# Swaps in a nanobody against a RelE/StbE family toxin

The target is a type II toxin-antitoxin system mRNA interferase toxin of the RelE/StbE family.

Target sequence: MKMRYKERYTKLFLKDVKVIKKDKVLLDRLNKKIDQILENPEHYPPKRYELKGKRSAHVGSYVILFEVVGEIVIFYRYRHHDHVYK

Starting nanobody, numbered sequentially along the chain: QVQLQESGGGLVQAGGSLRLSCAASGFTINDGFSGWYRQAPGKEREFVAAIIDGGDTYYADSVKGRFTISRDNAKNTVYLQMNSLKPEDTAVYYCAAEGDYGGVDGLYWGQGTQVTVSS

Structure prediction before any mutation:
């Protein structure tokens, strides 16, 4: 039986999300993607180099940056793909 | 002028202890995410420990029960207490911490400190 991972958010992630808080369509897409990540975070391939161990998922032009640590997922950033690795 | 500086690394016998410190200068560590990572020669950097949300802690399975992360915001410092050290703990240890500099939040990384555990 596959268990849903527990979520934890960095303060940076929460600030990133506040930028879109009035965009109901994008916020809904973000929440749905977060649920998908928490159900199977290893579906998303890990990054290399300075982001080693971190993973990413796309939501339109935006990217969610996260890491799987045991039974939790730590969400680091939610940014436009032009800026997410900066 | 903004930096995280690790200290407390060195050479220690197996079974020994070390306490790593990671002090921030030029910015203030907040009560969000702080963590420790390590990288052994020829291996990928791996997660060691995290403290998040003002106090919740998480550890890699390989260090549970032996390592303890803590944070002292008054000293602007993150710690890693390492007990019962094993040769496989030999690595460069890096800290990371969320903090605020001039109203701009960021995630900052240290330069690393070498820990060598001899058998």
């Amino acid at each position: 039986m596959k268990m849903r991972y527990k979520e934890r958010y960095t303060k940076l992630f929460l600030k990133d999300v506040k930028v879109i808080k009035k965009d109901k369509v994008l916020l809904d897409r973000l929440n749905k993607k977060i649920d998908q990540i928490l159900e199977n975070p290893e579906h998303y391939p890990p990054k290399r180099y300075e982001l080693k161990g971190k993973r990413s998922a796309h939501v339109g032009s935006y990217v969610i940056l996260f890491e799987v640590v045991g039974e939790i997922v730590i969400f680091y950033r939610y940014r436009h793909h032009d800026h997410v690795y900066k | 002028q903004v930096q995280l500086q690790e200290s407390g690394g060195g050479l220690v016998q197996a079974g020994g202890s070390l306490r790593l410190s990671c002090a921030a200068s030029g910015f203030t560590i907040n009560d969000g995410f702080s963590g420790w990572y390590r990288q052994a020669p020829g291996k990928e950097r791996e997660f060691v420990a995290a403290i998040i949300d003002g106090g919740d802690t998480y550890y890699a399975d390989s260090v549970k029960g032996r390592f303890t992360i803590s944070r002292d915001n008054a000293k602007n410092t993150v710690y890693l207490q390492m007990n019962s050290l094993k040769p496989e703990d030999t690595a460069v240890y890096y800290c990371a911490a969320e903090g605020d500099y001039g109203g701009v939040d960021g995630l900052y990384w240290g330069q690393g400190t070498q820990v060598t555990v001899s058998s």

All structures and binding effects here are computed rather than measured, so they may be mistaken.

## Candidate 1: D53P

The binder's D53, in CDR2, forms a salt bridge with target R8. Swapping it for proline is predicted to make binding worse than in the starting design, which remains the baseline. The candidate cannot be placed reliably on the target. Proline removes the charge and restricts the backbone, and in this sequence it apparently offers too little in return.

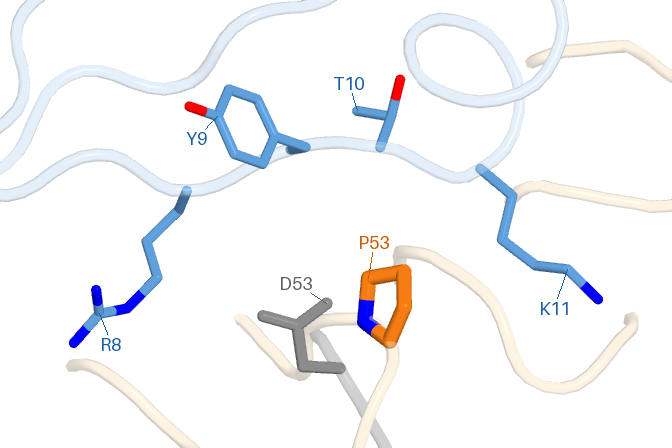
D53P near target R8, Y9, T10 and K11, with the old side chain gray, the new one orange and target residues blue. The close-ups each come from a single predicted structure, whose polar contacts are dashed; the discussion ignores those that don't recur across predictions.

## Candidate 2: E98D

In CDR3, the binder's E98 lies against target T10, K11 and L12 and hydrogen bonds to the backbone of K11 and L12. Aspartate keeps its charge on a side chain one carbon shorter. This candidate comes out far behind in the prediction, with no dependable binding geometry. Charge alone seems insufficient: the carboxylate probably needs glutamate's length to reach the backbone at the start of the target helix.

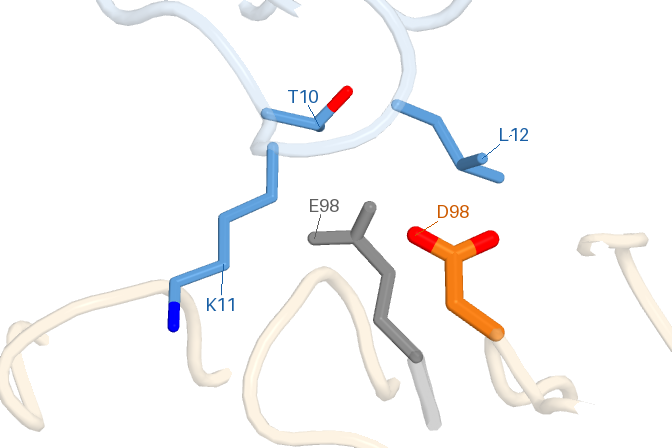
E98D beside target T10, K11 and L12.

## Candidate 3: Y58V

The binder's Y58, in CDR2, hydrogen bonds to target R8 and rests against R8 and I72. With the small, branched valine there, the candidate scores about level with the baseline and is not kept. V58 gives up R8 and touches target V69 and I72. Elsewhere, binder F47 picks up target I74, while binder Y37 stops packing against target E67. The added hydrophobic contact may offset the losses.

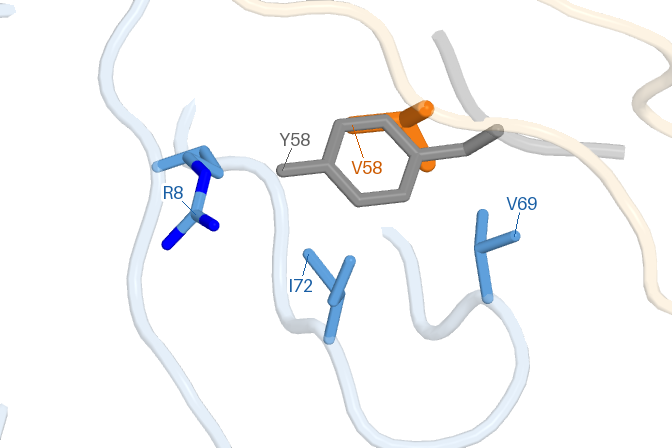
Y58V with target R8, V69 and I72.

## Candidate 4: A50W

The binder's A50, in CDR2, only grazes target I74, and this swap replaces its methyl group with a bulky indole. It is predicted to destabilize the complex severely. No trustworthy arrangement of the two proteins emerges. A plausible reading is that the space beside the target's strand is too tight for tryptophan, since a light contact need not mean spare room.

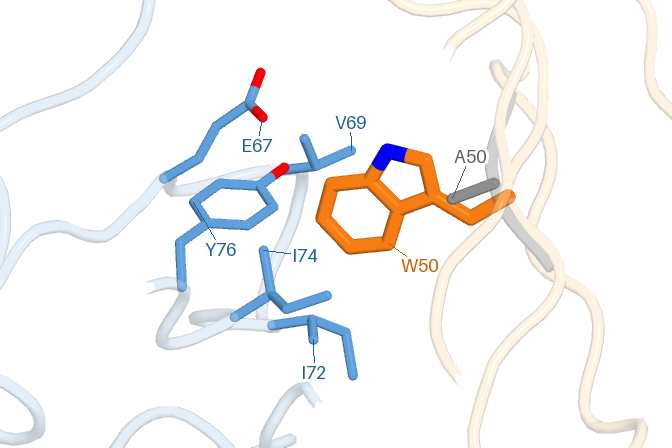
A50W facing target E67, V69, I72, I74 and Y76.

## Candidate 5: E98N

Asparagine puts a shorter, neutral amide where the binder's E98 bonds to the backbone of target K11 and L12. The swap is predicted to be strongly deleterious, and the binder's placement becomes uncertain. Asparagine can form hydrogen bonds, but it shares aspartate's short reach and also lacks the charge, so it probably cannot reproduce glutamate's hold.

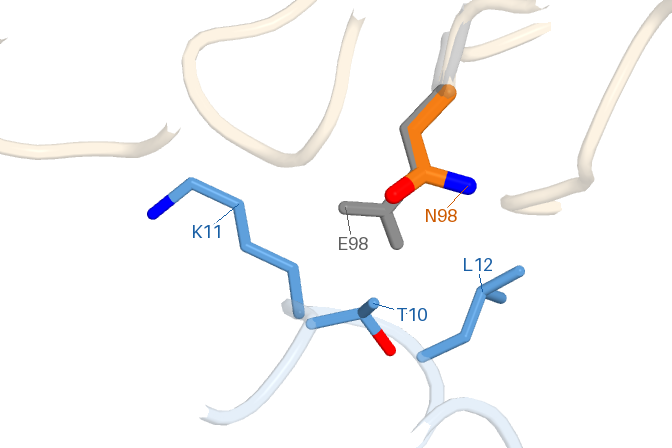
E98N laid onto the baseline's pose, near target T10, K11 and L12.

## Candidate 6: E98W

Here a large aromatic ring replaces the binder's E98 along target T10, K11 and L12. The candidate scores far below the baseline. Its modelled position is too unsure for contacts to be read. Tryptophan has ample surface but no oxygen to accept hydrogen bonds from the target backbone, and its bulk may crowd the site.

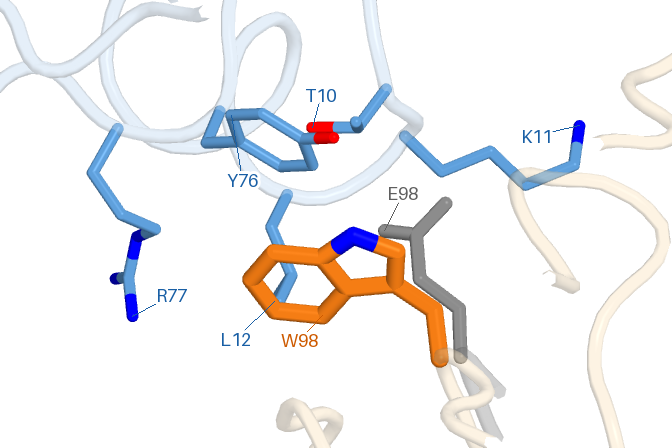
E98W superimposed on the baseline's pose, with target T10, K11, L12, Y76 and R77.

## Candidate 7: D31E and E98H

The binder's D31, in CDR1, forms a salt bridge with target K11 and is lengthened to glutamate. Binder E98, which holds the backbone of that lysine and of L12, becomes histidine. Together they are predicted to bind much worse, and no clear pose results. Losing E98 is the likely cause, given the single swaps there, but the effect of D31E cannot be separated.

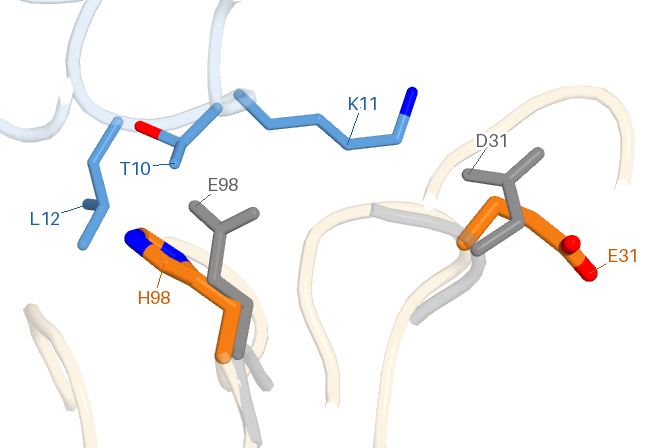
E98H and D31E laid onto the baseline's pose, beside target T10, K11 and L12.

## Candidate 8: Y58H

Histidine offers a smaller, more polar ring in place of the binder's Y58, which contacts target R8 and I72. The swap is predicted to be neutral, so the starting design is still the baseline. H58 keeps I72 but loses both the packing and the hydrogen bond with R8. As with valine, this suggests that the link from position 58 to R8 adds little.

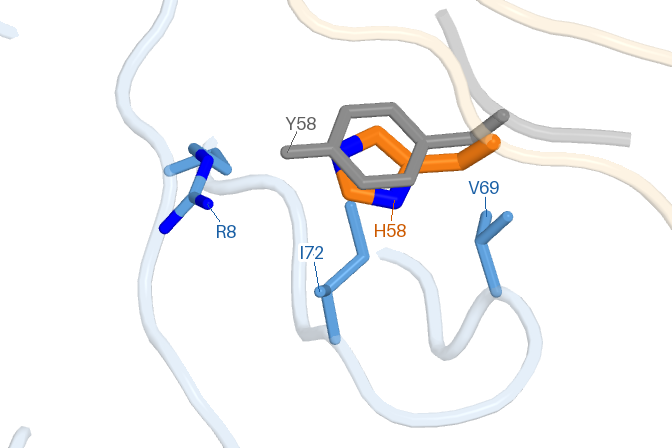
Y58H alongside target R8, V69 and I72.

## Candidate 9: I52F

The binder's I52, in CDR2, leans on target R8. Phenylalanine keeps the position hydrophobic while making it longer and flat. This candidate comes out ahead in the prediction and becomes the baseline.

F52 retains R8 and also reaches target I74, although binder Y37 loses its packing against target E67. An aromatic ring can lie along an arginine while covering a nearby aliphatic side chain, and that wider coverage of the target's strands probably accounts for the gain.

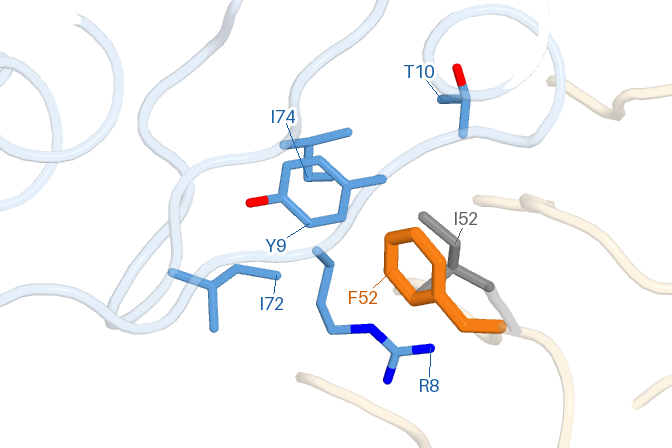
I52F among target R8, Y9, T10, I72 and I74.

## Candidate 10: D53P beside F52

Proline again replaces the binder's D53 and its salt bridge to target R8, now with F52 next door. The candidate is predicted to bind far better, and it is carried forward as the baseline.

P53 sits against target T10, K11 and L14. Its neighbours adjust too: binder F52 adds target I72, and binder Y58 leaves R8 to touch target V69 and hydrogen bond to the backbone of target E71. The same swap is unfavorable beside I52, so its value depends on position 52. Proline may fix the loop in a shape that pays off when the phenylalanine is there to fit against the strands.

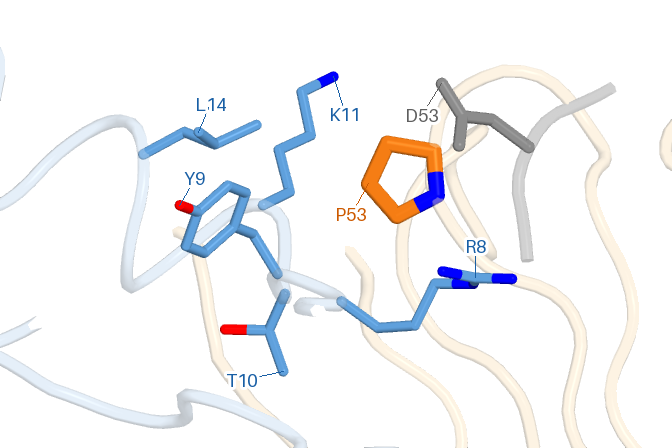
D53P with target R8, Y9, T10, K11 and L14.

## Candidate 11: N30E and E98Y

The binder's N30, in CDR1, just brushes target K11 and becomes glutamate. Binder E98, still bonded to the backbone of target K11 and L12, becomes tyrosine. The pair scores far below the baseline and yields no reliable pose. N30E is not tested alone, but the result fits a continued need for E98 even with the reshaped CDR2.

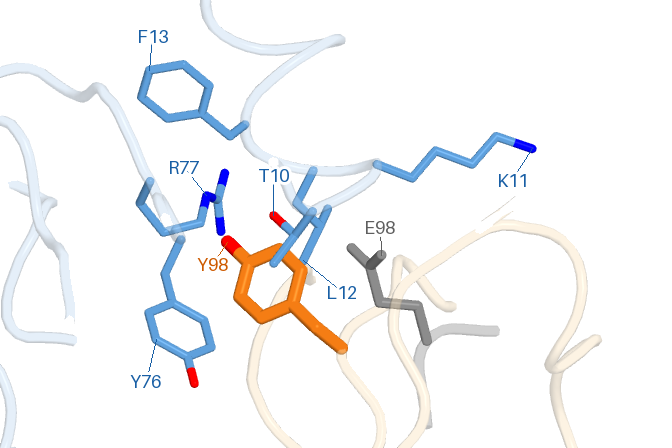
E98Y laid onto the baseline's pose, near target T10, K11, L12, F13, Y76 and R77.

## Candidate 12: P53D and Y58I

The binder's P53, against target T10, K11 and L14, returns to aspartate. Isoleucine replaces binder Y58, which touches target V69 and I72 and bonds to the E71 backbone. The combination is predicted to destabilize the complex.

D53 only skims K11 and does not recover its salt bridge, while I58 contacts target I72 and I74. Binder F33 loses I74 and binder F52 loses I72. Removing the proline probably loosens the fit, though Y58I may share the cost.

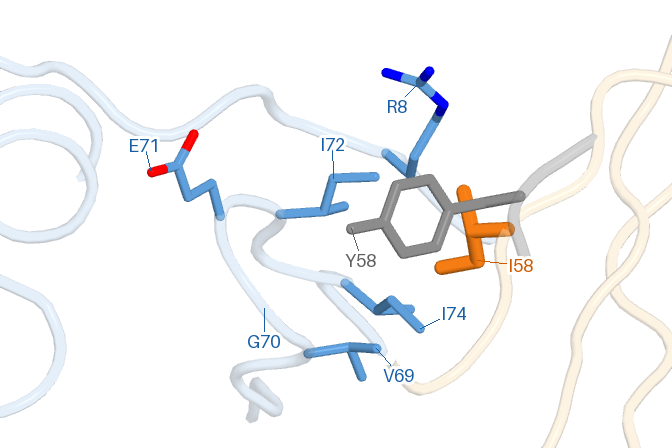
Y58I with target R8, V69, G70, E71, I72 and I74.

## Candidate 13: N30D and F52I

This candidate puts aspartate at the binder's N30, in slight contact with target K11, and restores isoleucine at binder F52, which spans target R8, I72 and I74. It falls far behind in the prediction, without a settled pose. As in candidate 1, I52 sits beside P53, which supports the idea that the proline depends on the ring. A contribution from N30D cannot be excluded.

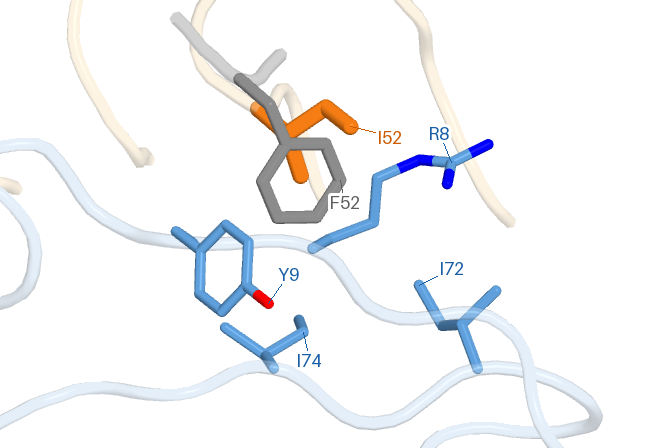
F52I near target R8, Y9, I72 and I74.

## Candidate 14: P53G

Glycine, the most flexible residue, replaces the binder's P53 where it meets target T10, K11 and L14. The swap is predicted to be highly deleterious. G53 makes no lasting contact with the target. Binder F47 loses target I74, F52 loses I72, and Y58 shifts from V69 back to target R8. Much of the rearrangement in candidate 10 is undone, suggesting that proline both supplies contact and positions its neighbours.

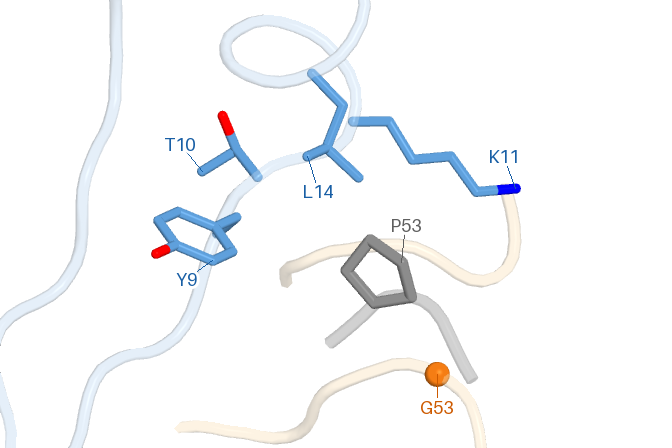
P53G beside target Y9, T10, K11 and L14.

## Candidate 15: F52Y

Tyrosine adds a hydroxyl to the binder's F52, whose ring lies on target R8, I72 and I74. Binding is predicted to be much worse. With no credible pose, there are no new contacts to explain why. The hydroxyl may lack room, or may be buried by the isoleucines without a hydrogen-bond partner.

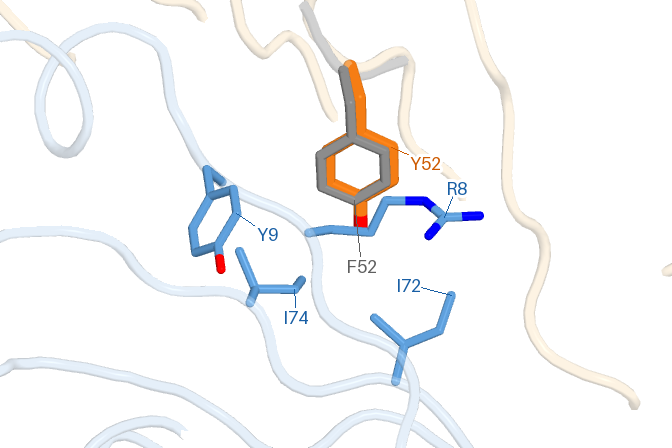
F52Y facing target R8, Y9, I72 and I74.

## Candidate 16: F52L

Leucine keeps the binder's position 52 hydrophobic but removes the ring that covers target R8, I72 and I74. The candidate scores far below the baseline. L52 holds R8 and I74 but misses I72. Binder F33 and F47 both lose I74, and binder Y58 trades target V69 for a hydrogen bond to R8. Phenylalanine's size and flat shape appear to support the packing around it in a way that hydrophobicity alone does not.

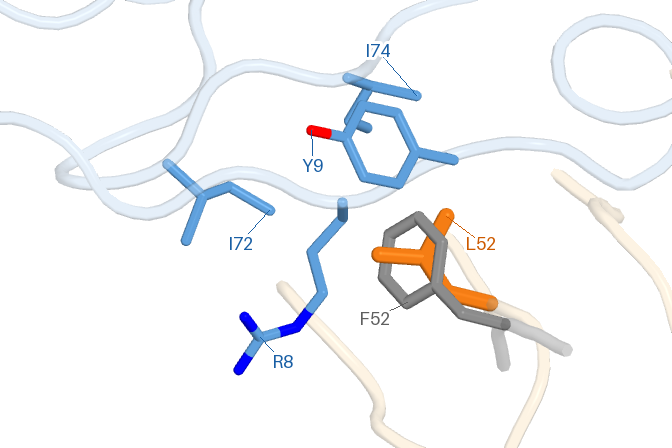
F52L with target R8, Y9, I72 and I74.

## Candidate 17: P53L and Y58I

Leucine replaces the binder's P53 at target T10, K11 and L14, and isoleucine replaces binder Y58 at target V69, E71 and I72. The prediction puts this candidate behind the baseline.

L53 finds no consistent partner, and I58 rests on target I72 and I74. As in candidate 12, binder F33 loses I74 and F52 loses I72. Neither swap is isolated, but a hydrophobic side chain at 53 seems a poor substitute for proline's constrained ring.

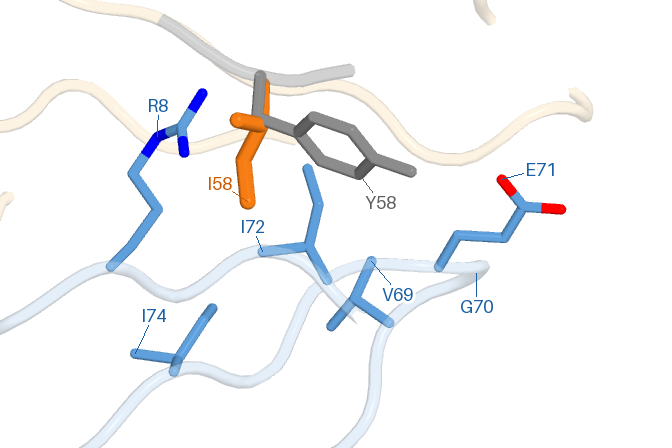
Y58I among target R8, V69, G70, E71, I72 and I74.

## Candidate 18: L107F

The binder's L107, in CDR3, touches target Y76 and is enlarged to phenylalanine. The candidate is predicted to bind about as well as the baseline, so leucine stays. F107 also contacts Y76, while binder F33 loses its contact with that residue. One interaction may simply replace another.

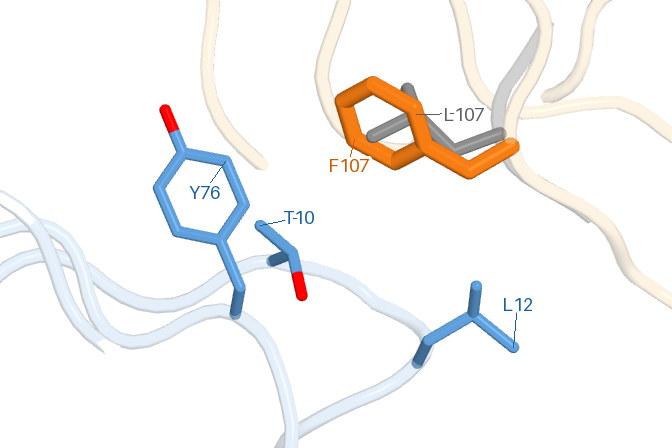
L107F near target T10, L12 and Y76.

## Candidate 19: D100E and D105G

Both swaps lie in the binder's CDR3. D100, which has no persistent target contact, becomes glutamate. D105, which lies against target K15 and forms a salt bridge with it, becomes glycine. The pair is predicted to be beneficial and is kept.

E100 takes over the K15 salt bridge and packs against target L12, while the backbone of G105 hydrogen bonds to target R77. Binder D31 loses its salt bridge to target K11, and binder F47 loses target I74. The longer acid plausibly reaches the helix while glycine lets the loop approach R77, but neither swap can be credited alone.

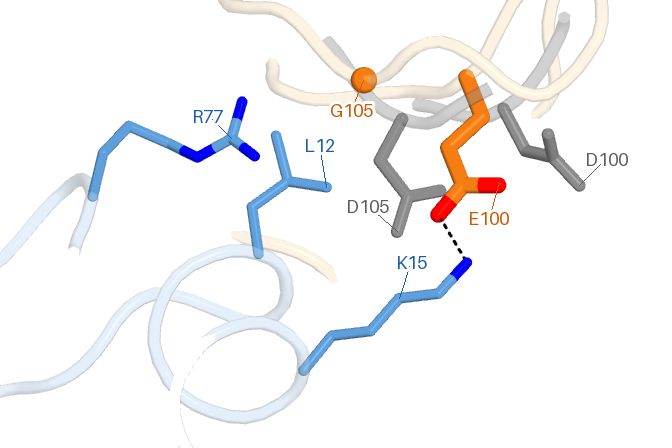
D105G and D100E, with the old binder laid onto the new pose, near target L12, K15 and R77.

## The final design: I52F, D53P, D100E and D105G

Candidate 19 is the best design overall and is predicted to bind far better than the start, with a confidently modelled interface.

Final sequence: QVQLQESGGGLVQAGGSLRLSCAASGFTINDGFSGWYRQAPGKEREFVAAIFPGGDTYYADSVKGRFTISRDNAKNTVYLQMNSLKPEDTAVYYCAAEGEYGGVGGLYWGQGTQVTVSS

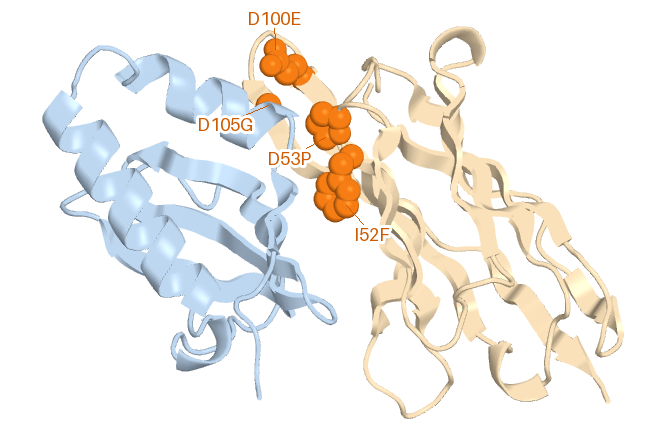
The whole final complex, with the target pale blue, the binder pale orange and side chains that differ from the start as orange spheres.

## What this target wants from a binder

At the target helix, the predictions favor glutamate at binder position 98, bonded to the backbone of target K11 and L12. Every candidate that replaces it falls far behind, even with aspartate. They also favor binder E100 and G105 as a pair, engaging target L12, K15 and R77.

On the target's strands, they favor phenylalanine at binder position 52, across target R8, I72 and I74, followed by proline at 53 against target T10 and K11. These belong together, since the proline is unfavorable beside isoleucine. Leucine or tyrosine at 52, glycine at 53 and tryptophan at 50 all carry large predicted penalties and are best avoided.

Binder position 107 accepts leucine or phenylalanine. Position 58 accepts valine or histidine in the starting design, though no swap isolates it once F52 and P53 are present.

The remaining contacts are never varied, so their importance is unknown. Binder F33 and F47 provide aromatic packing, Y37 hydrogen bonds to target E67 and Y76, and binder D56 pairs with target R8. The framework's E44 and R45 hold the side chain and backbone of target K52, respectively. Keeping these while preserving E98 and the F52–P53 pair is the course most consistent with the predictions.